# Designing a minibinder against NrdI

The starting design is a 69-residue helical minibinder that lays its first two helices against NrdI, the class Ib ribonucleoside-diphosphate reductase assembly flavoprotein from Erysipelothrix sp. All structures and binding outcomes here are computed predictions, not laboratory measurements.

Target sequence: MKVIYDSLSGKAKAFASNLGYEIVDIKEVKDQIVVGPLFLVTRNSGYGEIPQTTLAFMRKNYRSVIGIAVSSNRNWGRYYGAAGDSLERIYKIPCVLKFDGAGQDEDVKVVKEFLDKHK

Starting design: NKIMEKYIEKLFDVHLEGLKKIKTIEGLEKAAILLAKHVRLAMENKVDEEKPEAVFDEFEKKVQELINQ

Computed backbone of the complex, before any changes:
Amino acid sequence: MKVIYDSLSGKAKAFASNLGYEIVDIKEVKDQIVVGPLFLVTRNSGYGEIPQTTLAFMRKNYRSVIGIAVSSNRNWGRYYGAAGDSLERIYKIPCVLKFDGAGQDEDVKVVKEFLDKHK
Amino acid sequence: NKIMEKYIEKLFDVHLEGLKKIKTIEGLEKAAILLAKHVRLAMENKVDEEKPEAVFDEFEKKVQELINQ
């Protein structure tokens, strides 16, 4: 199990680093096929778009990704974590969590429990 | 800018329709790329001096083409 993170301000990276698995910066692997199973920690871009780095990665790797978590900001209203909803619809991969900023301990626990259930 | 935000909302409404109706992963990926492009174009245009309607109309046409594939 590897956690792939797509982080701009360090928030998604910080969340990923607390999950207890190997973390990989998406920028280092976005154009490669990575041996799974994989978990994606991404972010909204702009209003709620999927980051281009995340799309590049997912185009090649979606078959190995078991779940998605999205760093966002609750102040965005309808756009909160919208990248996760779009990714789930496109690839049929569960968006397990949307979290604010770098997330809370409860957020980390939710994703950690999900990952521990998947071999 | 409230006018720009209204057009951003319209772009996302079209995108949500595309998510429901586009049949292929490749088409859905293209629509997501187009959304990001058109949101950026709408944000960069001065609404007093530009016509954000053209950005919306182009996006809507392209999403419909993907739906029809």

Binder helix 1 runs from the target's Y47 and R78 loops to its helical residues S86, R89 and I90. Helix 2 runs back from the target's Y62, Y91, R59 and L55 to E49 and Y47. Each design is compared with the working design, the best so far, which is initially the starting sequence.

## Along the two contact helices

What does K20A do? The binder's K20, in helix 1, only grazes the target's R89.

Result: The design ranks far lower, and the model cannot place it confidently on the target. So faint a contact does not explain so large a drop.

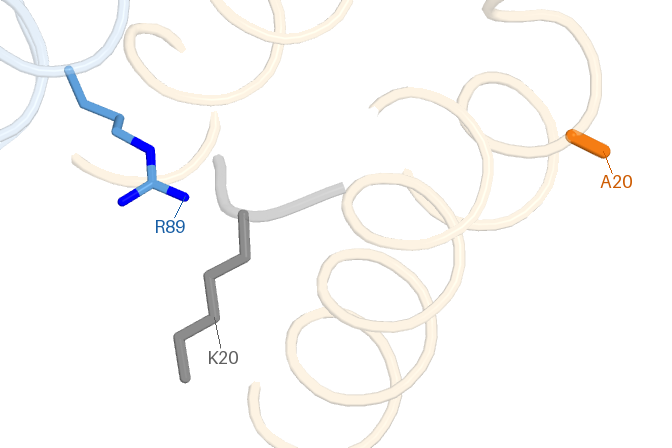
K20A beside the target's R89, overlaid on the earlier pose, with the old side chain gray, the new one orange and target residues blue. In every panel, a dashed line is a polar contact in that particular model; the text goes by what most predictions agree on, which may be fewer bonds.

How do L28F and L35F fare together? Both enlarge leucines in binder helix 2, where L28 rests on the target's I90 and L35 on its E49.

Result: Computed binding goes down sharply, with no reliable placement. A bulky ring may crowd the interface, but neither edit can be singled out.

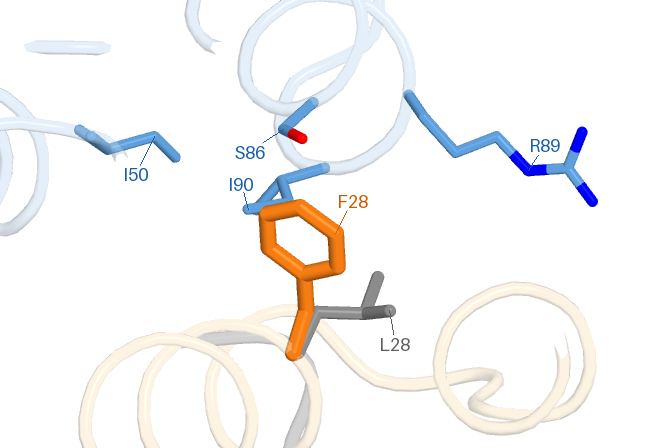
L28F overlaid on the earlier pose, with the target's I50, S86, R89 and I90.

What follows from L16K? The binder's L16, in helix 1, brushes the target's R78.

Result: This design comes out far behind in the prediction and has no dependable binding position. A positive charge near an arginine may be unfavorable, or the leucine may support the binder's own packing.

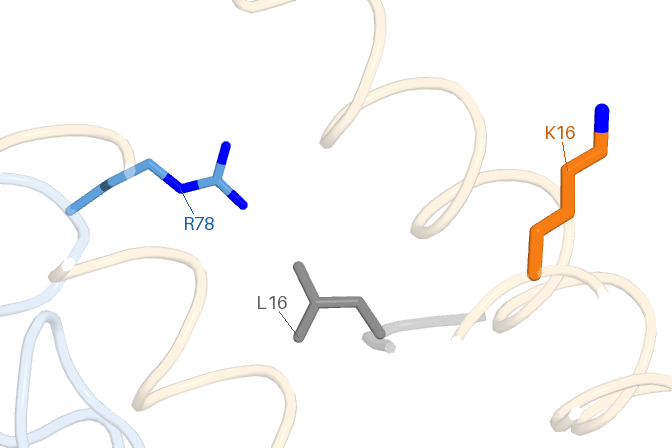
L16K overlaid on the earlier pose, near the target's R78.

What happens with E29Q? In binder helix 2, E29 lies against the target's R59 and Y91 and hydrogen-bonds to Y91.

Result: The design ranks lower. Q29 still lies against both residues, but its hydrogen bond goes to R59 instead of Y91. Glutamine keeps the size and removes the charge, which suggests that a carboxylate better suits this spot between an arginine and a tyrosine.

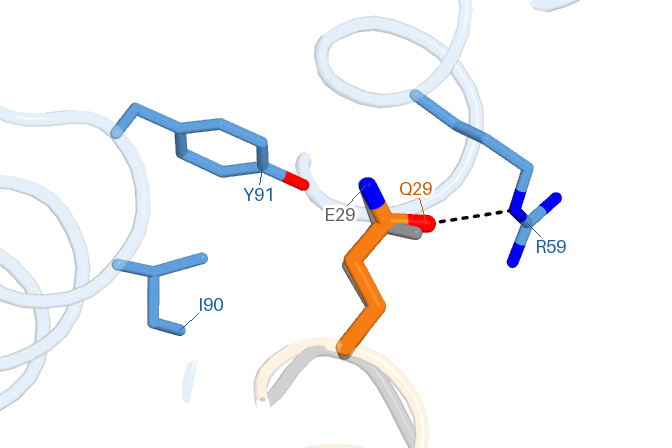
E29Q with the target's R59, I90 and Y91.

And E29S? This replaces the same binder glutamate, beside the target's R59 and Y91, with a short polar side chain.

Result: By the model, the design is much less likely to bind, and its placement is uncertain. Serine gives up reach as well as charge, which may be why it costs more than glutamine.

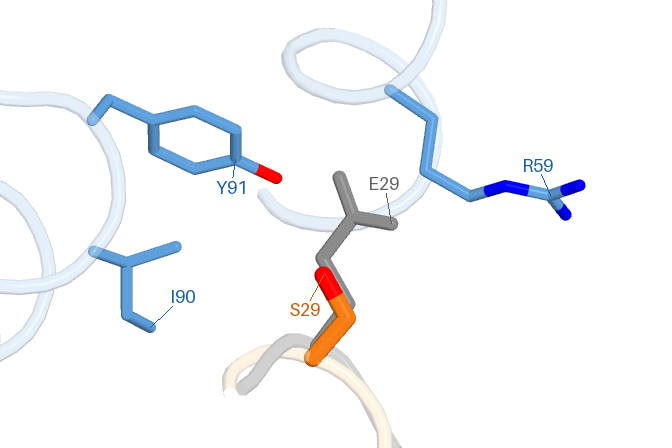
E29S with the target's R59, I90 and Y91.

## Around the Y47 and R78 loops

What does A42I do? The binder's A42, in helix 2, has no lasting contact with the target.

Result: The design outperforms the starting sequence in silico and becomes the working design. I42 makes no lasting target contact either, so the interface offers no direct explanation. The larger hydrophobic side chain may improve packing within the binder.

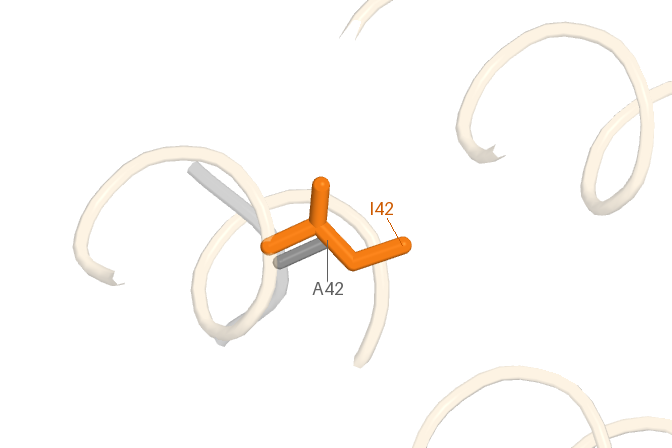
A42I, with no target residue close enough to be drawn.

How does the pair E9S and A36S fare? The binder's E9, in helix 1, forms a salt bridge with the target's R78, while A36 in helix 2 sits against the target's E49.

Result: The design ranks far lower, without a trustworthy model of the complex. One edit removes a charge and the other adds a hydroxyl at a packed position, and this design alone cannot separate their effects.

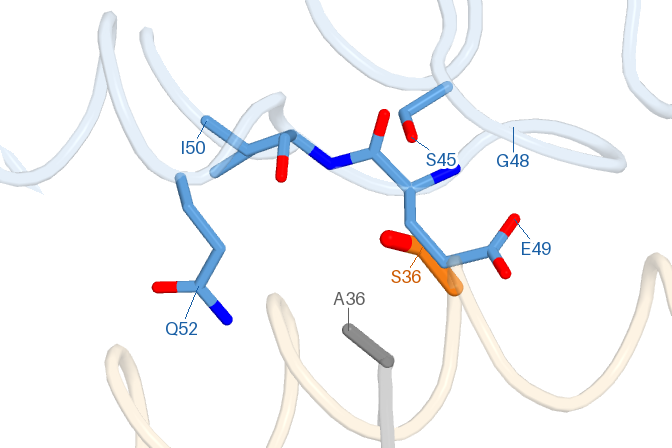
A36S overlaid on the earlier pose, with the target's S45, G48, E49, I50 and Q52.

What about L35Y with M43K? In binder helix 2, L35 rests on the target's E49 and M43 on its Y47.

Result: Computed binding goes up, and both edits join A42I in the working design. Y35 keeps the E49 contact and adds a hydrogen bond to the backbone of the target's Y47, while K43 still lies against Y47. The binder's F12 also changes partners, leaving the target's Y47, G48 and E49 for R78 and A82 while keeping Y79.

Tyrosine's hydroxyl can bond to exposed loop backbone, and lysine's long aliphatic stem can pack much as methionine does. The new hydrogen bond is a plausible source of the gain, but neither edit is tested alone.

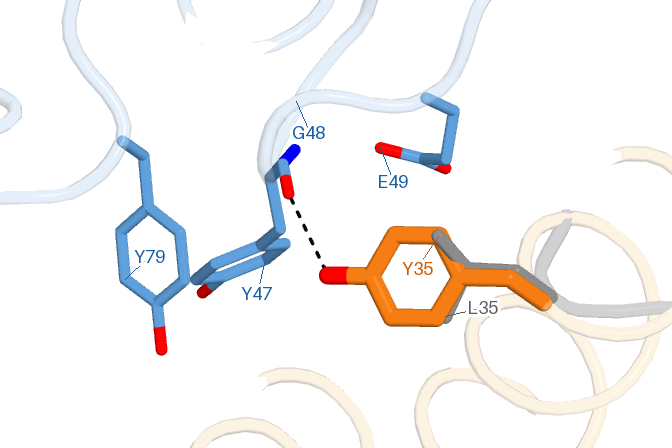
L35Y with the target's Y47, G48, E49 and Y79.

What does A36S do by itself? The binder's A36 presents only a methyl group to the target's E49.

Result: The design underperforms badly in silico, and the model finds no convincing way to seat it. The spot may be too snug for a hydroxyl, and serine also favors helices less than alanine does.

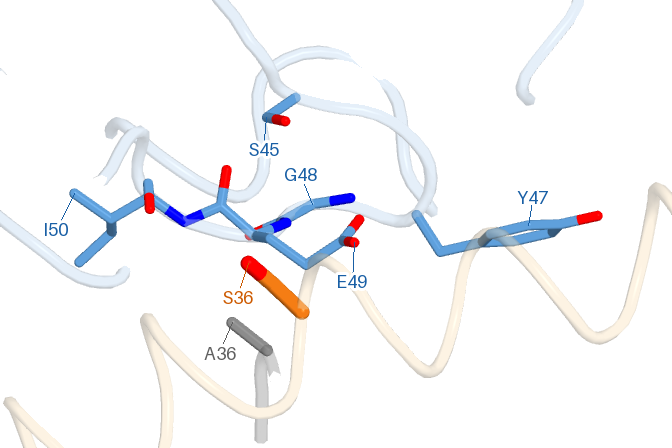
A36S overlaid on the earlier pose, with the target's S45, Y47, G48, E49 and I50.

## Helix 1 and its neighbors

How does K20A behave in the present working design? The binder's K20 still just skims the target's R89.

Result: The design ranks about level, and the edit is not kept. A20 skims R89 too. Since this edit causes a large drop in the starting sequence, its effect evidently depends on the rest of the binder, perhaps because the intervening edits steady the predicted complex.

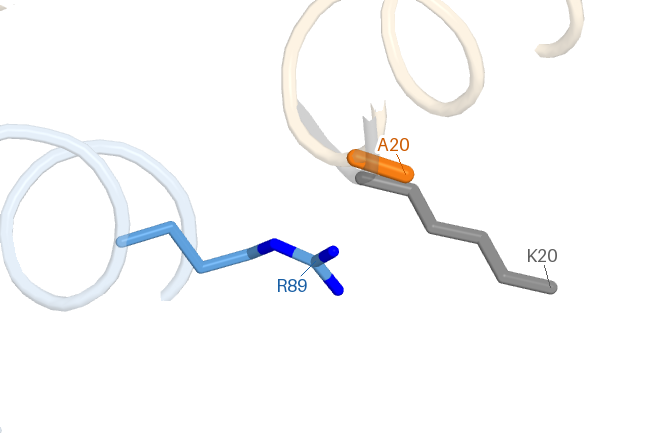
K20A beside the target's R89.

What does E9S do alone? It removes the binder carboxylate that pairs with the target's R78.

Result: Computed binding is essentially unchanged, and E9 stays. S9 hydrogen-bonds to R78 and makes a backbone hydrogen bond with the target's Y79, which may compensate for the lost salt bridge.

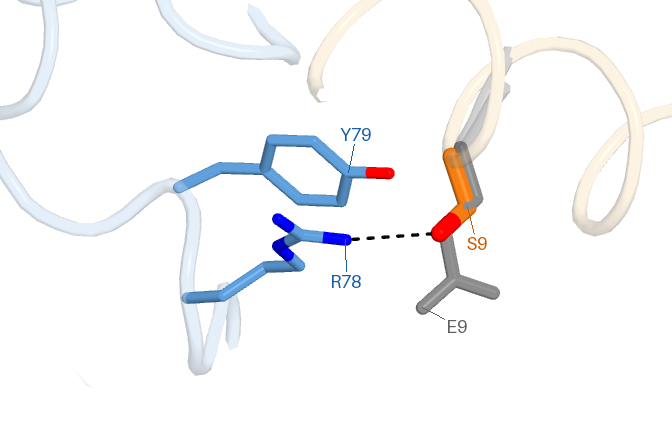
E9S with the target's R78 and Y79.

How do F12D and E29Y fare together? The binder's F12 lies against the target's R78, Y79 and A82, and E29 contacts its R59 and Y91.

Result: The design falls far behind in the prediction, with no well-defined complex. It trades a ring for a charge in helix 1 and a charge for a ring in helix 2, and either could be responsible.

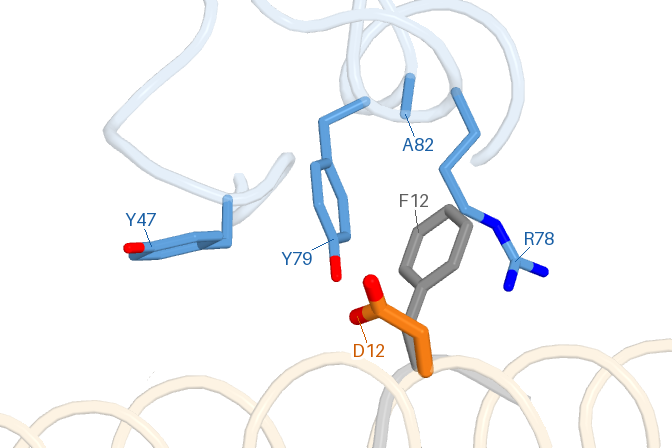
F12D overlaid on the earlier pose, with the target's Y47, R78, Y79 and A82.

## Behind the interface

What follows from K46M with P52M? The binder's K46 is in a loop and P52 is in helix 3, and neither touches the target consistently.

Result: The model rates this design much less likely to bind and cannot settle on a position for it. Target contacts do not explain this. One or both methionines may disturb the turn into helix 3.

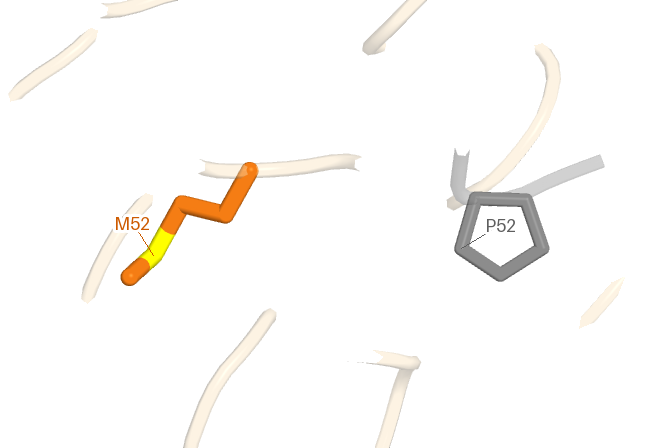
P52M overlaid on the earlier pose, with no target residue close enough to be drawn.

And F56L? The binder's F56, also in helix 3, makes no regular contact with the target.

Result: The design ranks about the same, so F56 stays. L56 likewise has no regular target contact, and a smaller hydrophobic side chain appears adequate here.

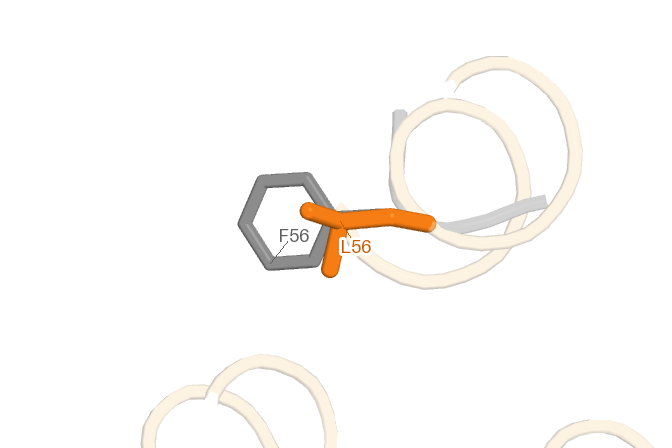
F56L, with no target residue close enough to be drawn.

## At the R78 and Y47 end

What do E9S and A36S do together in the present working design? The binder's E9 pairs with the target's R78, and A36 sits against its E49.

Result: Computed binding drops steeply, and the placement is unreliable. In this same background E9S alone is neutral and A36S alone causes a large drop, so A36S is the likely cause.

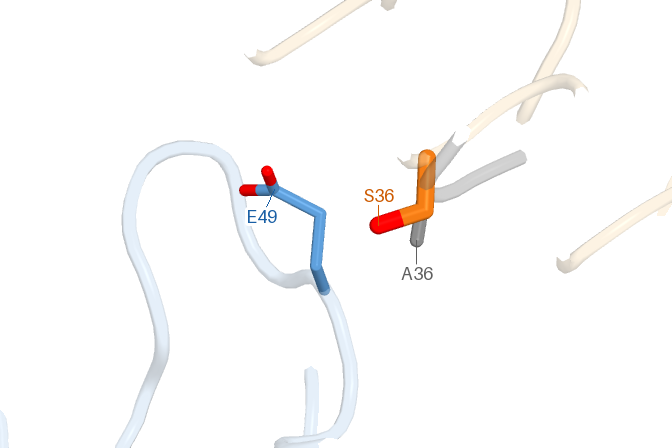
A36S overlaid on the earlier pose, beside the target's E49.

What happens with D13N? The binder's D13, in helix 1, also forms a salt bridge with the target's R78.

Result: The design comes out roughly even in the prediction, and D13 stays. N13 hydrogen-bonds to R78, suggesting that a neutral polar partner suffices, at least with the binder's E9 still present.

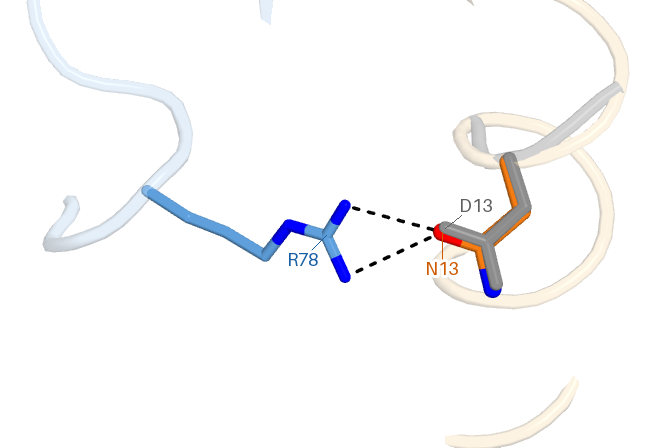
D13N with the target's R78.

How does I8L fare? The binder's I8, in helix 1, rests on the target's Y47.

Result: The design performs about equally in silico and is not carried forward. L8 rests on Y47 too, as expected for a hydrophobic side chain of the same size. The salt bridge between the binder's E9 and the target's R78 disappears at no evident cost.

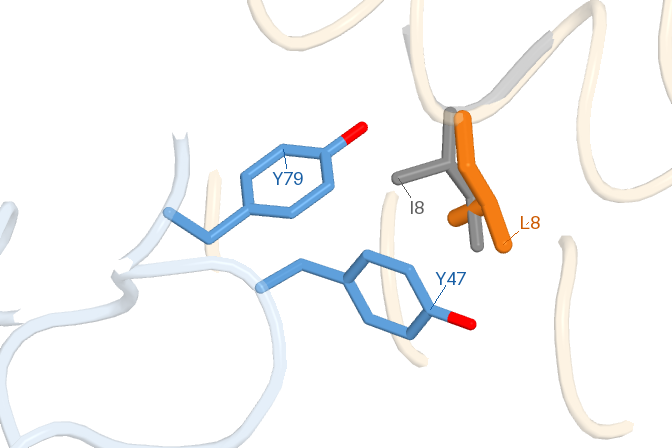
I8L with the target's Y47 and Y79.

What does F12D do alone? It puts a short acid in place of the binder ring that covers the target's R78, Y79 and A82.

Result: The design ranks far lower and cannot be positioned with confidence. Aspartate could in principle pair with R78, but that apparently cannot replace the ring's broad nonpolar packing. This edit is enough to account for the drop seen alongside E29Y, whose own effect remains unknown.

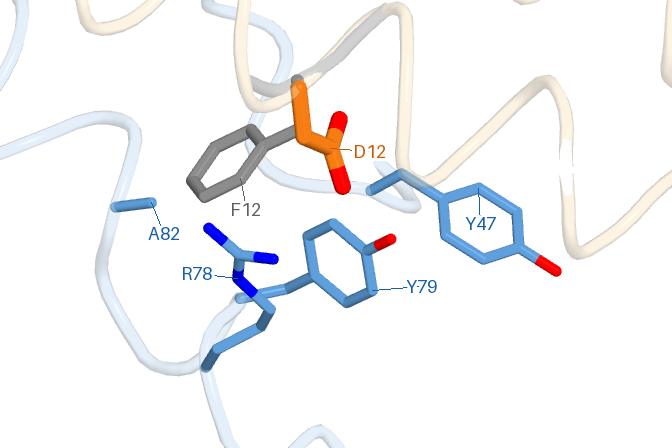
F12D overlaid on the earlier pose, with the target's Y47, R78, Y79 and A82.

## What the target wants

The best design carries L35Y, A42I and M43K. It ranks higher than the starting design, and its interface is predicted with confidence.

Final design: NKIMEKYIEKLFDVHLEGLKKIKTIEGLEKAAILYAKHVRLIKENKVDEEKPEAVFDEFEKKVQELINQ

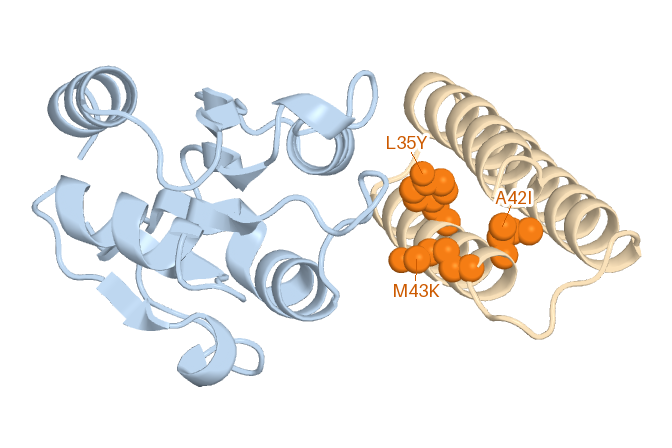
The whole final complex, with the target pale blue, the binder pale orange and the side chains that differ from the start as orange spheres.

The predictions favor a large nonpolar ring at binder position 12 against the target's R78, Y79 and A82, glutamate at 29 beside R59 and Y91, and alanine at 36 against E49. They also favor Y35, which bonds to the target's Y47 backbone, in combination with K43, along with I42 behind the interface.

The binder's I8, L19, I25, L28, I33 and V39 supply further hydrophobic packing, and its H15 hydrogen-bonds to the target's S86, though most of these are not individually tested. Near the target's R78, the model accepts a neutral polar residue at either binder position 9 or 13, and leucine serves as well as isoleucine at 8.

The predictions argue against aspartate at binder position 12, lysine at 16, glutamine or serine at 29, and serine at 36, as well as the pairs L28F with L35F and K46M with P52M. Alanine at 20 is tolerated in the improved design but not in the starting one, so even a peripheral edit needs judging in the sequence that will carry it.